# Stepwise mutation of a nanobody against MT1309

The target was the uncharacterized protein MT1309 from Mycobacterium tuberculosis.

Target sequence: AAIGLAVATAGTAGANTKDEAFIAQMESIGVTFSSPQVATQQAQLVCKKLASGETGTEIAEEVLSQTNLTTKQAAYFVVDATKAYCPQYASQLT

Starting nanobody, numbered sequentially along the chain: QLQLVESGGGLVQAGGSMRLSCAASGTISDKTMGWHRQAPGKQRELVARIISILTSYDDSVKGRFTISRDNTKNTVYLQMNSLKVEDTAVYYCAAGTRPGRSTDDDFYSYWGQGTQVTVSS

Co-folded model of the target and the binder:
């Protein structure tokens, strides 16, 4: 699959089905992103913060301070992003 | 005016287990819930907290304690396993509803009366 080299009129050029599944999961609880690229960038930022030693609860609190998401939406964003992009951290979240 | 009432404390031998309960007078599903403890002569410290499905723990209890909640019963639990004498303290349930850092004591607006846990060697 050619990612980033093709001009795409749809969301995920050369798409990663993991990205599509993550976005769909978030949409099912009322969270939308301005683009698929923003969605994956924000999800990967969760992984960076976990790798640096931040806890899931700290990341959720940061999300809540920067967005209008509910506590449930922020919590599920952290969990779903982790499961999709850095599953080695998922067991410590719950 | 949410009221929180802890129960389940008592005397237990080191290595034993105990479960604390925190009954809330109203809905807790949208709140950050925390268990704190205060040993004699020490400052009160956060032990565990839960935000929706996310949990986190103080390093001294990680792997031994588990926070959980039952939203249908408006109850939060702290399962404590492999108890040590150092876990001896009064344990408090607390709830916060405002944005902020739930590791800060002033984040929590509602506090229970506390329940004593004594771990004997």
């Amino acid at each position: 699959a050619a990612i980033g080299l093709a001009v795409a009129t749809a969301g995920t050029a050369g798409a990663n089905t993991k990205d599509e599944a993550f976005i769909a999961q978030m949409e099912s609880i009322g969270v939308t992103f301005s683009s698929p690229q923003v969605a994956t960038q924000q999800a990967q930022l969760v992984c960076k913060k976990l790798a640096s030693g931040e806890t899931g609860t700290e990341i959720a609190e940061e999300v809540l301070s920067q967005t209008n998401l509910t506590t449930k939406q922020a919590a599920y964003f952290v969990v779903d992003a982790t499961k999709a992009y850095c599953p080695q951290y998922a067991s410590q979240l719950t | 005016q949410l009221q929180l009432v802890e129960s389940g404390g008592g005397l237990v031998q080191a290595g034993g287990s105990m479960r604390l309960s925190c009954a809330a007078s109203g809905t807790i599903s949208d709140k950050t819930m925390g268990w704190h403890r205060q040993a004699p002569g020490k400052q009160r410290e956060l032990v565990a907290r839960i935000i929706s499905i996310l949990t986190s723990y103080d390093d001294s209890v990680k792997g031994r304690f588990t926070i959980s909640r039952d939203n249908t019963k408006n109850t939060v639990y702290l399962q404590m396993n492999s108890l040590k004498v150092e876990d001896t303290a009064v344990y408090y349930c607390a709830a916060g509803t405002r944005p902020g850092r739930s590791t800060d004591d002033d984040f929590y607006s509602y506090w229970g009366q506390g329940t004593q846990v004594t771990v004997s060697s």

All structures and binding effects here were computed, and experiments might show otherwise.

Step 1. The mutation I51S, in CDR2 of the binder, was predicted to weaken binding greatly. Ile51 had rested against target Thr57 and Glu61, whereas the serine variant could not be placed on the target with confidence. Serine is small and polar, so it probably removed a nonpolar surface that helped seat the loop. The starting design remained the template.

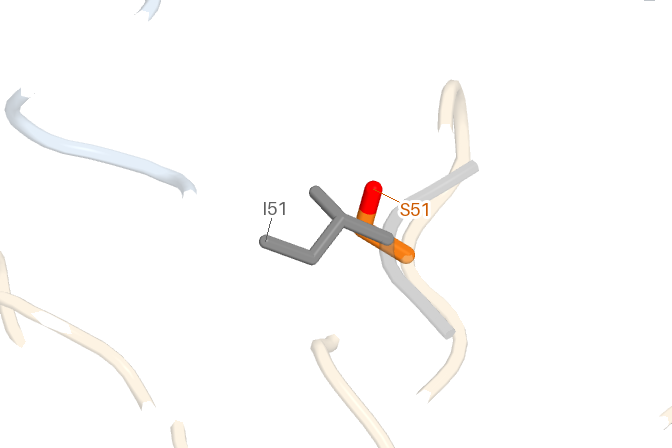
I51S is shown with the old binder overlaid on the new pose, the old side chain gray and the new orange, and no target residue (blue elsewhere) near enough to draw. Dashes in these pictures mark polar contacts in a single prediction; the text goes by what most predictions agree on, which may be fewer bonds.

Step 2. S52D/F107Y, in CDR2 and CDR3 respectively, was favored by the calculation. Ser52 had only grazed the target, but Asp52 lay against its Lys72 and Ala75, where a negative charge may have suited the lysine. Phe107 had lacked a steady partner, while Tyr107, with its added hydroxyl, packed against and hydrogen-bonded to target Glu61. Binder Arg49 and Arg101 also gained salt bridges to target Glu58 and Glu62. Neither mutation could be credited alone, and both entered the template.

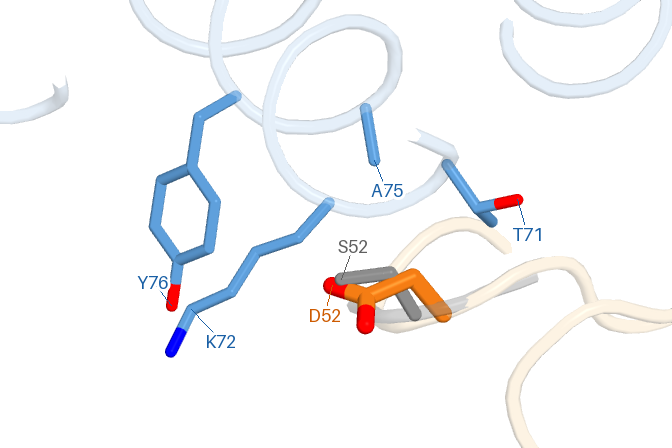
S52D is shown with target Thr71, Lys72, Ala75 and Tyr76.

Step 3. D30N, in CDR1, gave a slight predicted gain and was kept. The amide removed a negative charge, but both side chains merely brushed target Thr71, so local contacts did not explain the result. Elsewhere, binder Thr55 and Arg98 gained hydrogen bonds to the target backbone at Thr94 and Leu64, while the salt bridges acquired in step 2 disappeared.

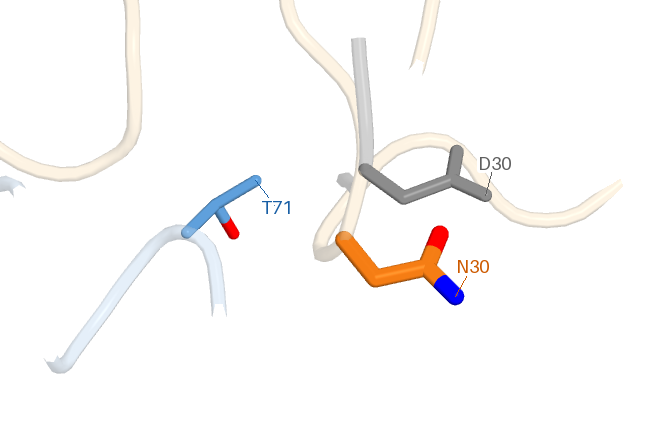
D30N is shown beside target Thr71.

Step 4. With I51Q, in CDR2, the nanobody was a poorer predicted binder. Ile51 had packed against target Thr57, Glu61 and Thr71. Gln51 hydrogen-bonded to Glu61 but packed only against Thr57, and binder Leu54 lost contact with target Val78 and Val79. Together with the serine result, this suggested that the site needed nonpolar bulk more than a hydrogen bond. Ile51 was retained.

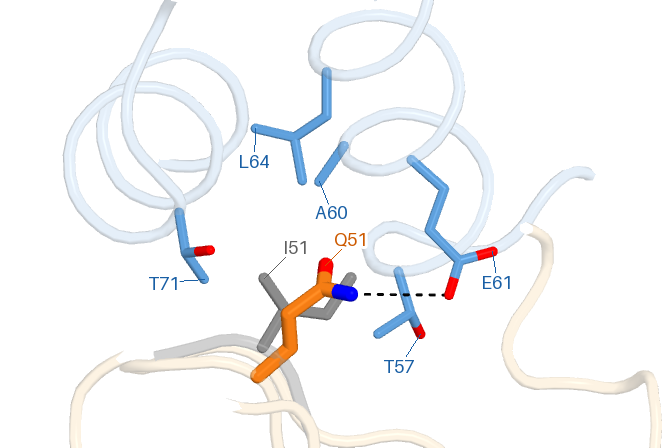
I51Q is shown among target Thr57, Ala60, Glu61, Leu64 and Thr71.

Step 5. T32L/D52Q, in CDR1 and CDR2, left predicted binding about the same. Leu32, like the threonine before it, only skimmed target Glu61 and Leu64. Gln52 preserved the packing against target Lys72 and Ala75 and extended it to Thr71. A negative charge at position 52 therefore seemed dispensable, although the two mutations could have offset each other. The template was unchanged.

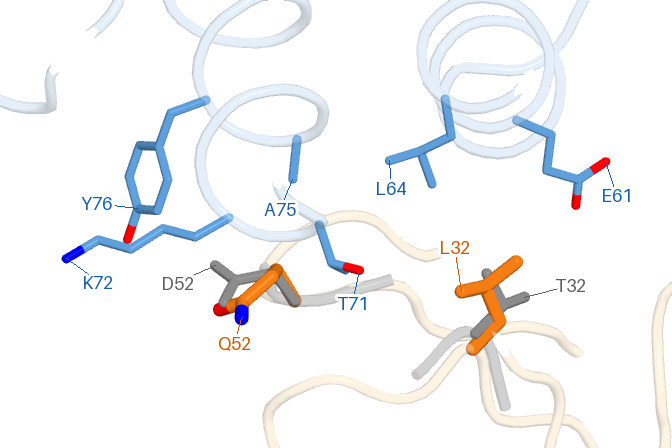
T32L/D52Q is shown with target Glu61, Leu64, Thr71, Lys72, Ala75 and Tyr76.

Step 6. N30D/D52A, in CDR1 and CDR2, was strongly disfavored by the calculation and was discarded. Residue 30 stayed at the fringe of target Thr71, while the short Ala52 gave up the aspartate's packing against target Lys72 and Ala75. Binder Ile51 also lost contact with Thr71. Because exchanging Asp and Asn at position 30 had mattered little in step 3, the alanine was the likelier cause, though it was not tested alone.

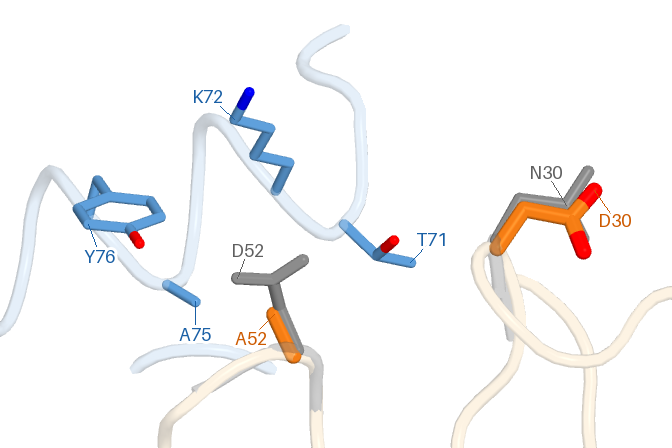
N30D/D52A is shown with target Thr71, Lys72, Ala75 and Tyr76.

Step 7. The CDR3 mutation S109Y was slightly superior by the score. Ser109 had made no lasting contact, whereas Tyr109 formed a hydrogen bond to target Glu61. The long aromatic side chain presumably carried its hydroxyl to a carboxylate that serine could not reach. This variant became the template.

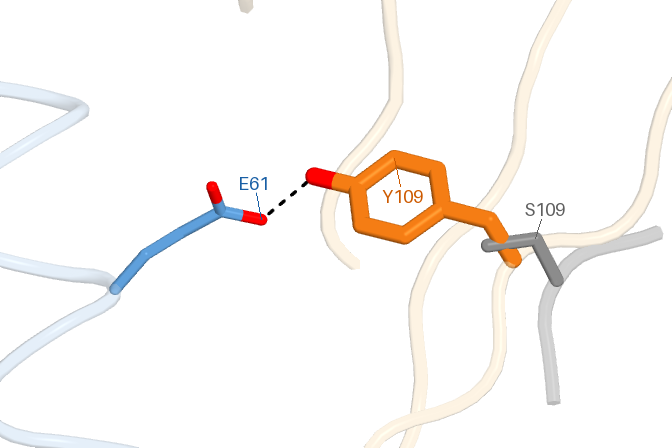
S109Y is shown beside target Glu61.

Step 8. Y109T, at the same CDR3 position, produced a predicted loss. The hydrogen bond to target Glu61 vanished, and Thr109 found no steady partner. Threonine, like serine, holds its hydroxyl close to the backbone, which supported the inference that reach mattered here. The template kept Tyr109.

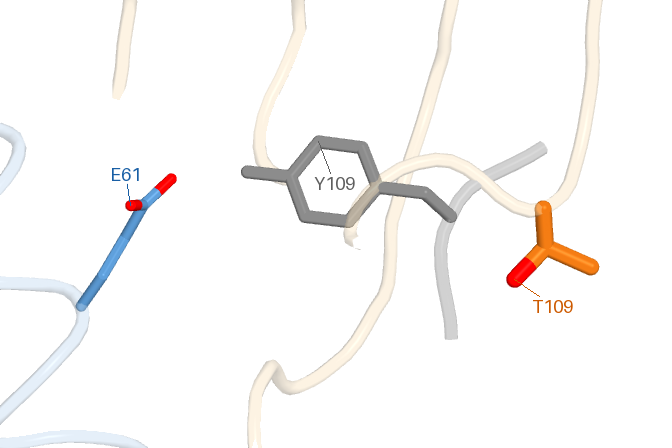
Y109T is shown beside target Glu61.

Step 9. S29D/R49Q, in CDR1 and CDR2, was inferior by the score. Asp29 lost the backbone hydrogen bond that Ser29 had made to target Thr71, although binder Asn30 gained bonds to that residue. Arg49 had packed against target Thr57 and Glu61 and formed a salt bridge with the latter, but neutral Gln49 offered them only hydrogen bonds. Either mutation could have been responsible, and neither was kept.

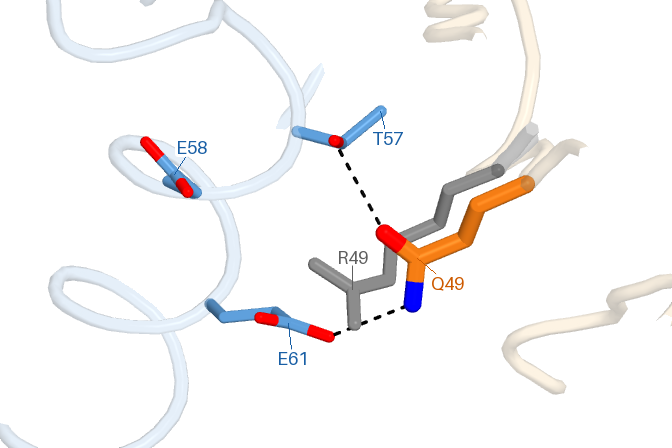
R49Q is shown with target Thr57, Glu58 and Glu61.

Step 10. K31S/D106P, in CDR1 and CDR3, was predicted to strengthen binding slightly, and both mutations joined the template. Residue 31 only grazed target Thr71 before and after, and residue 106 had no steady contact in either form. The neighboring binder Asn30, however, gained packing against target Thr70 and hydrogen bonds to Thr71. An indirect effect on loop shape was plausible, but it could not be assigned to either mutation.

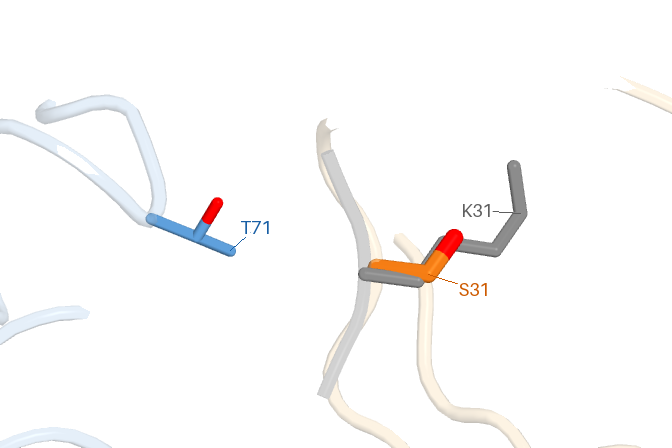
K31S is shown beside target Thr71.

Step 11. T103S, in CDR3, made no appreciable difference to the score. Removing the threonine methyl group cost the packing against target Thr67, while binder Arg98 gained contacts with target Asn68 and Leu69. The nanobody may simply have traded one hold on this target loop for another. Thr103 stayed in the template.

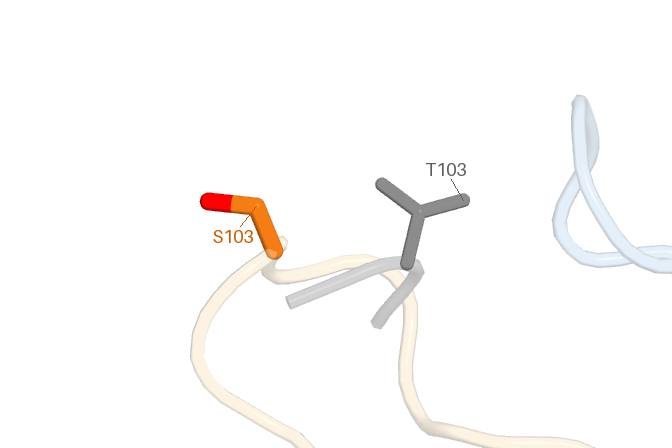
T103S is shown with the old binder overlaid on the new pose and no target residue within drawing range.

Step 12. N30L, in CDR1, was neither favored nor disfavored. Leu30 lost the asparagine's packing against target Thr70 and its hydrogen bonds to Thr71. Meanwhile, binder Ser31, Leu54 and Arg98 gained packing against target Thr71, Gly56 and Leu64, respectively. The polar contacts of Asn30 thus appeared replaceable, but the template was left as it was.

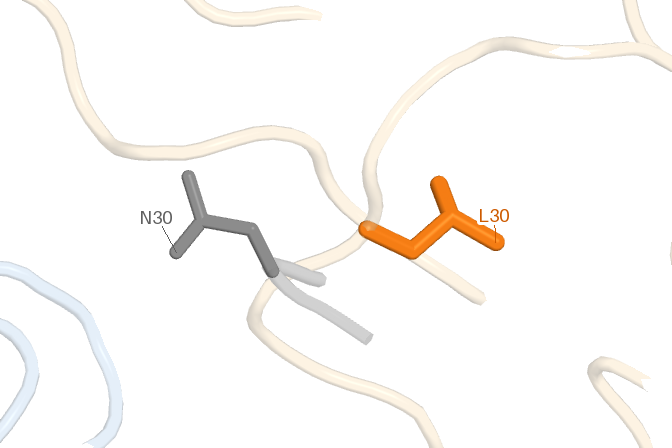
N30L is shown with the old binder superimposed on the new pose and no target residue close enough to appear.

Step 13. The CDR2 mutation R49H gave an about equally good predicted binder and was not adopted. His49 lacked the arginine's salt bridge to target Glu61, but it both packed against and hydrogen-bonded to Thr57 and Glu61. Gln49 in step 9 had made such bonds without the packing. Close packing may therefore have mattered more than charge, although the second mutation in that step clouded the comparison.

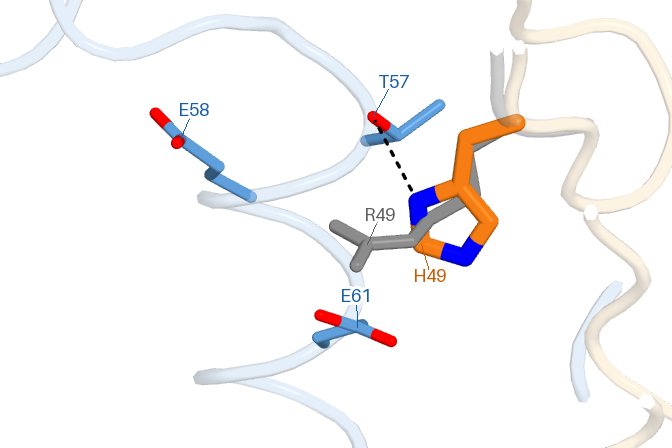
R49H is shown with target Thr57, Glu58 and Glu61.

Step 14. T32I, in CDR1, brought a slight predicted gain and was carried forward. In this template Thr32 had hydrogen-bonded to target Glu61. Ile32 instead packed against Glu61 and Leu64, and binder Tyr107 also settled against that leucine. Isoleucine keeps the branched shape of threonine while adding nonpolar surface, which may have suited this patch. Leu32 had made only glancing contact in step 5, though in a different background.

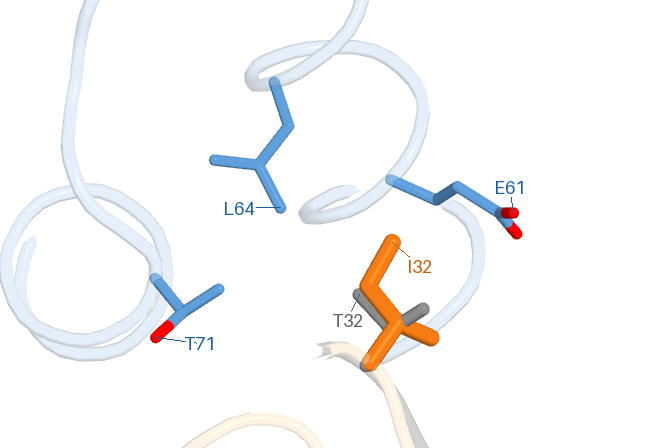
T32I is shown with target Glu61, Leu64 and Thr71.

Step 15. D52K, in CDR2, caused a large predicted loss. Asp52 had lain against target Lys72 and Ala75, but no reliable binding pose emerged for the lysine variant. A long, positive side chain beside Lys72 may have introduced repulsion or crowding, a reading consistent with the apparent tolerance of neutral glutamine. The template kept Asp52.

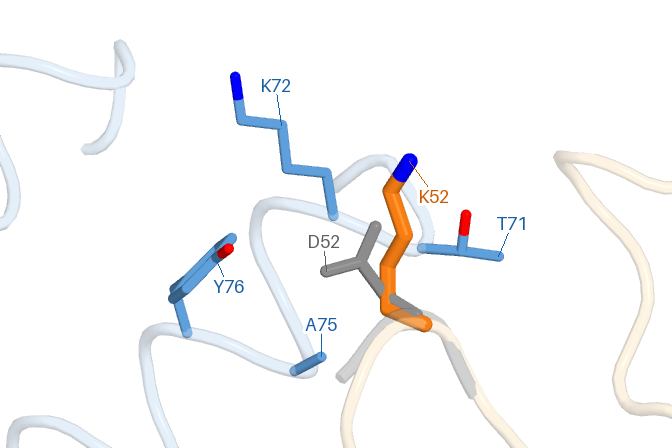
D52K is shown with target Thr71, Lys72, Ala75 and Tyr76.

Step 16. L54Y, also in CDR2, was far inferior by the score. Leu54 had nestled among target Thr57, Ala75, Val78, Val79 and Leu93, a largely hydrophobic pocket. With tyrosine the placement of the nanobody became uncertain, probably because the pocket could not accommodate a larger, rigid ring with a polar tip. Leu54 was retained.

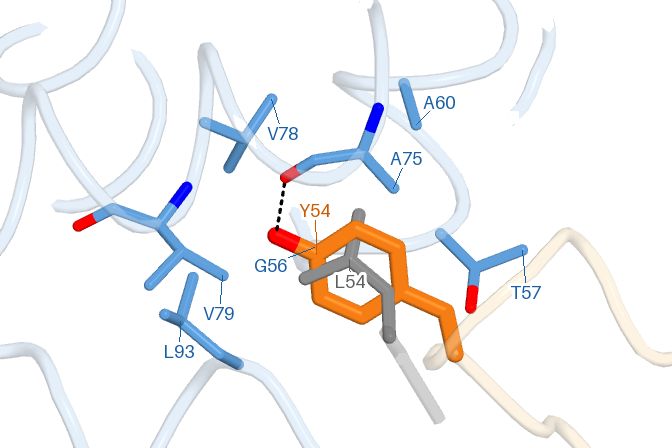
L54Y is shown among target Gly56, Thr57, Ala60, Ala75, Val78, Val79 and Leu93.

The best design was the template from step 14, which carried D30N/K31S/T32I/S52D/D106P/F107Y/S109Y. It was a far better predicted binder than the starting nanobody, and its interface was modelled with confidence.

Final sequence: QLQLVESGGGLVQAGGSMRLSCAASGTISNSIMGWHRQAPGKQRELVARIIDILTSYDDSVKGRFTISRDNTKNTVYLQMNSLKVEDTAVYYCAAGTRPGRSTDDPYYYYWGQGTQVTVSS

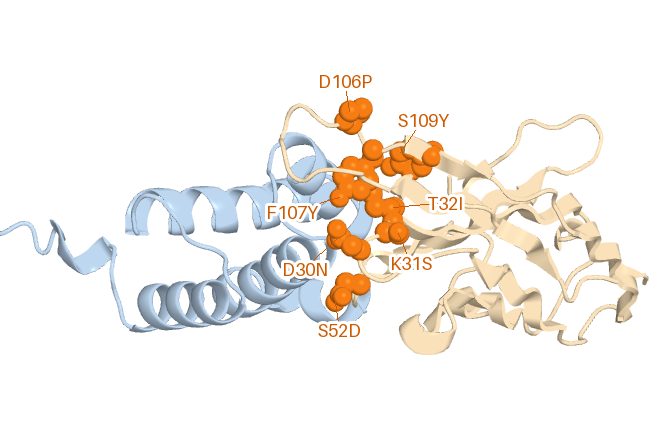
The final complex is shown with the target pale blue, the binder pale orange and the side chains that differ from the start as orange spheres.

For this target, the predictions favored an interface built around binder CDR2. It called for aliphatic side chains at position 51, against target Thr57, Glu61 and Thr71, and at position 54, in the hydrophobic pocket. Position 52 was suited by a residue able to pack beside target Lys72 without a positive charge, such as aspartate or perhaps glutamine. Binder Ile53 against target Tyr76 and Val79, Thr55 bonded to the target backbone at Leu93, and Ser56 bonded to target Thr57 completed this core, though none was varied.

Around the core, the calculations favored surrounding target Glu61 and Leu64 with arginine or histidine at binder position 49, isoleucine at 32, and tyrosine at 109 and possibly 107. The contacts of binder positions 30 and 103 appeared more negotiable. The choices to avoid were polar residues at 51, a bulky tyrosine at 54, lysine and probably alanine at 52, and short side chains at 109.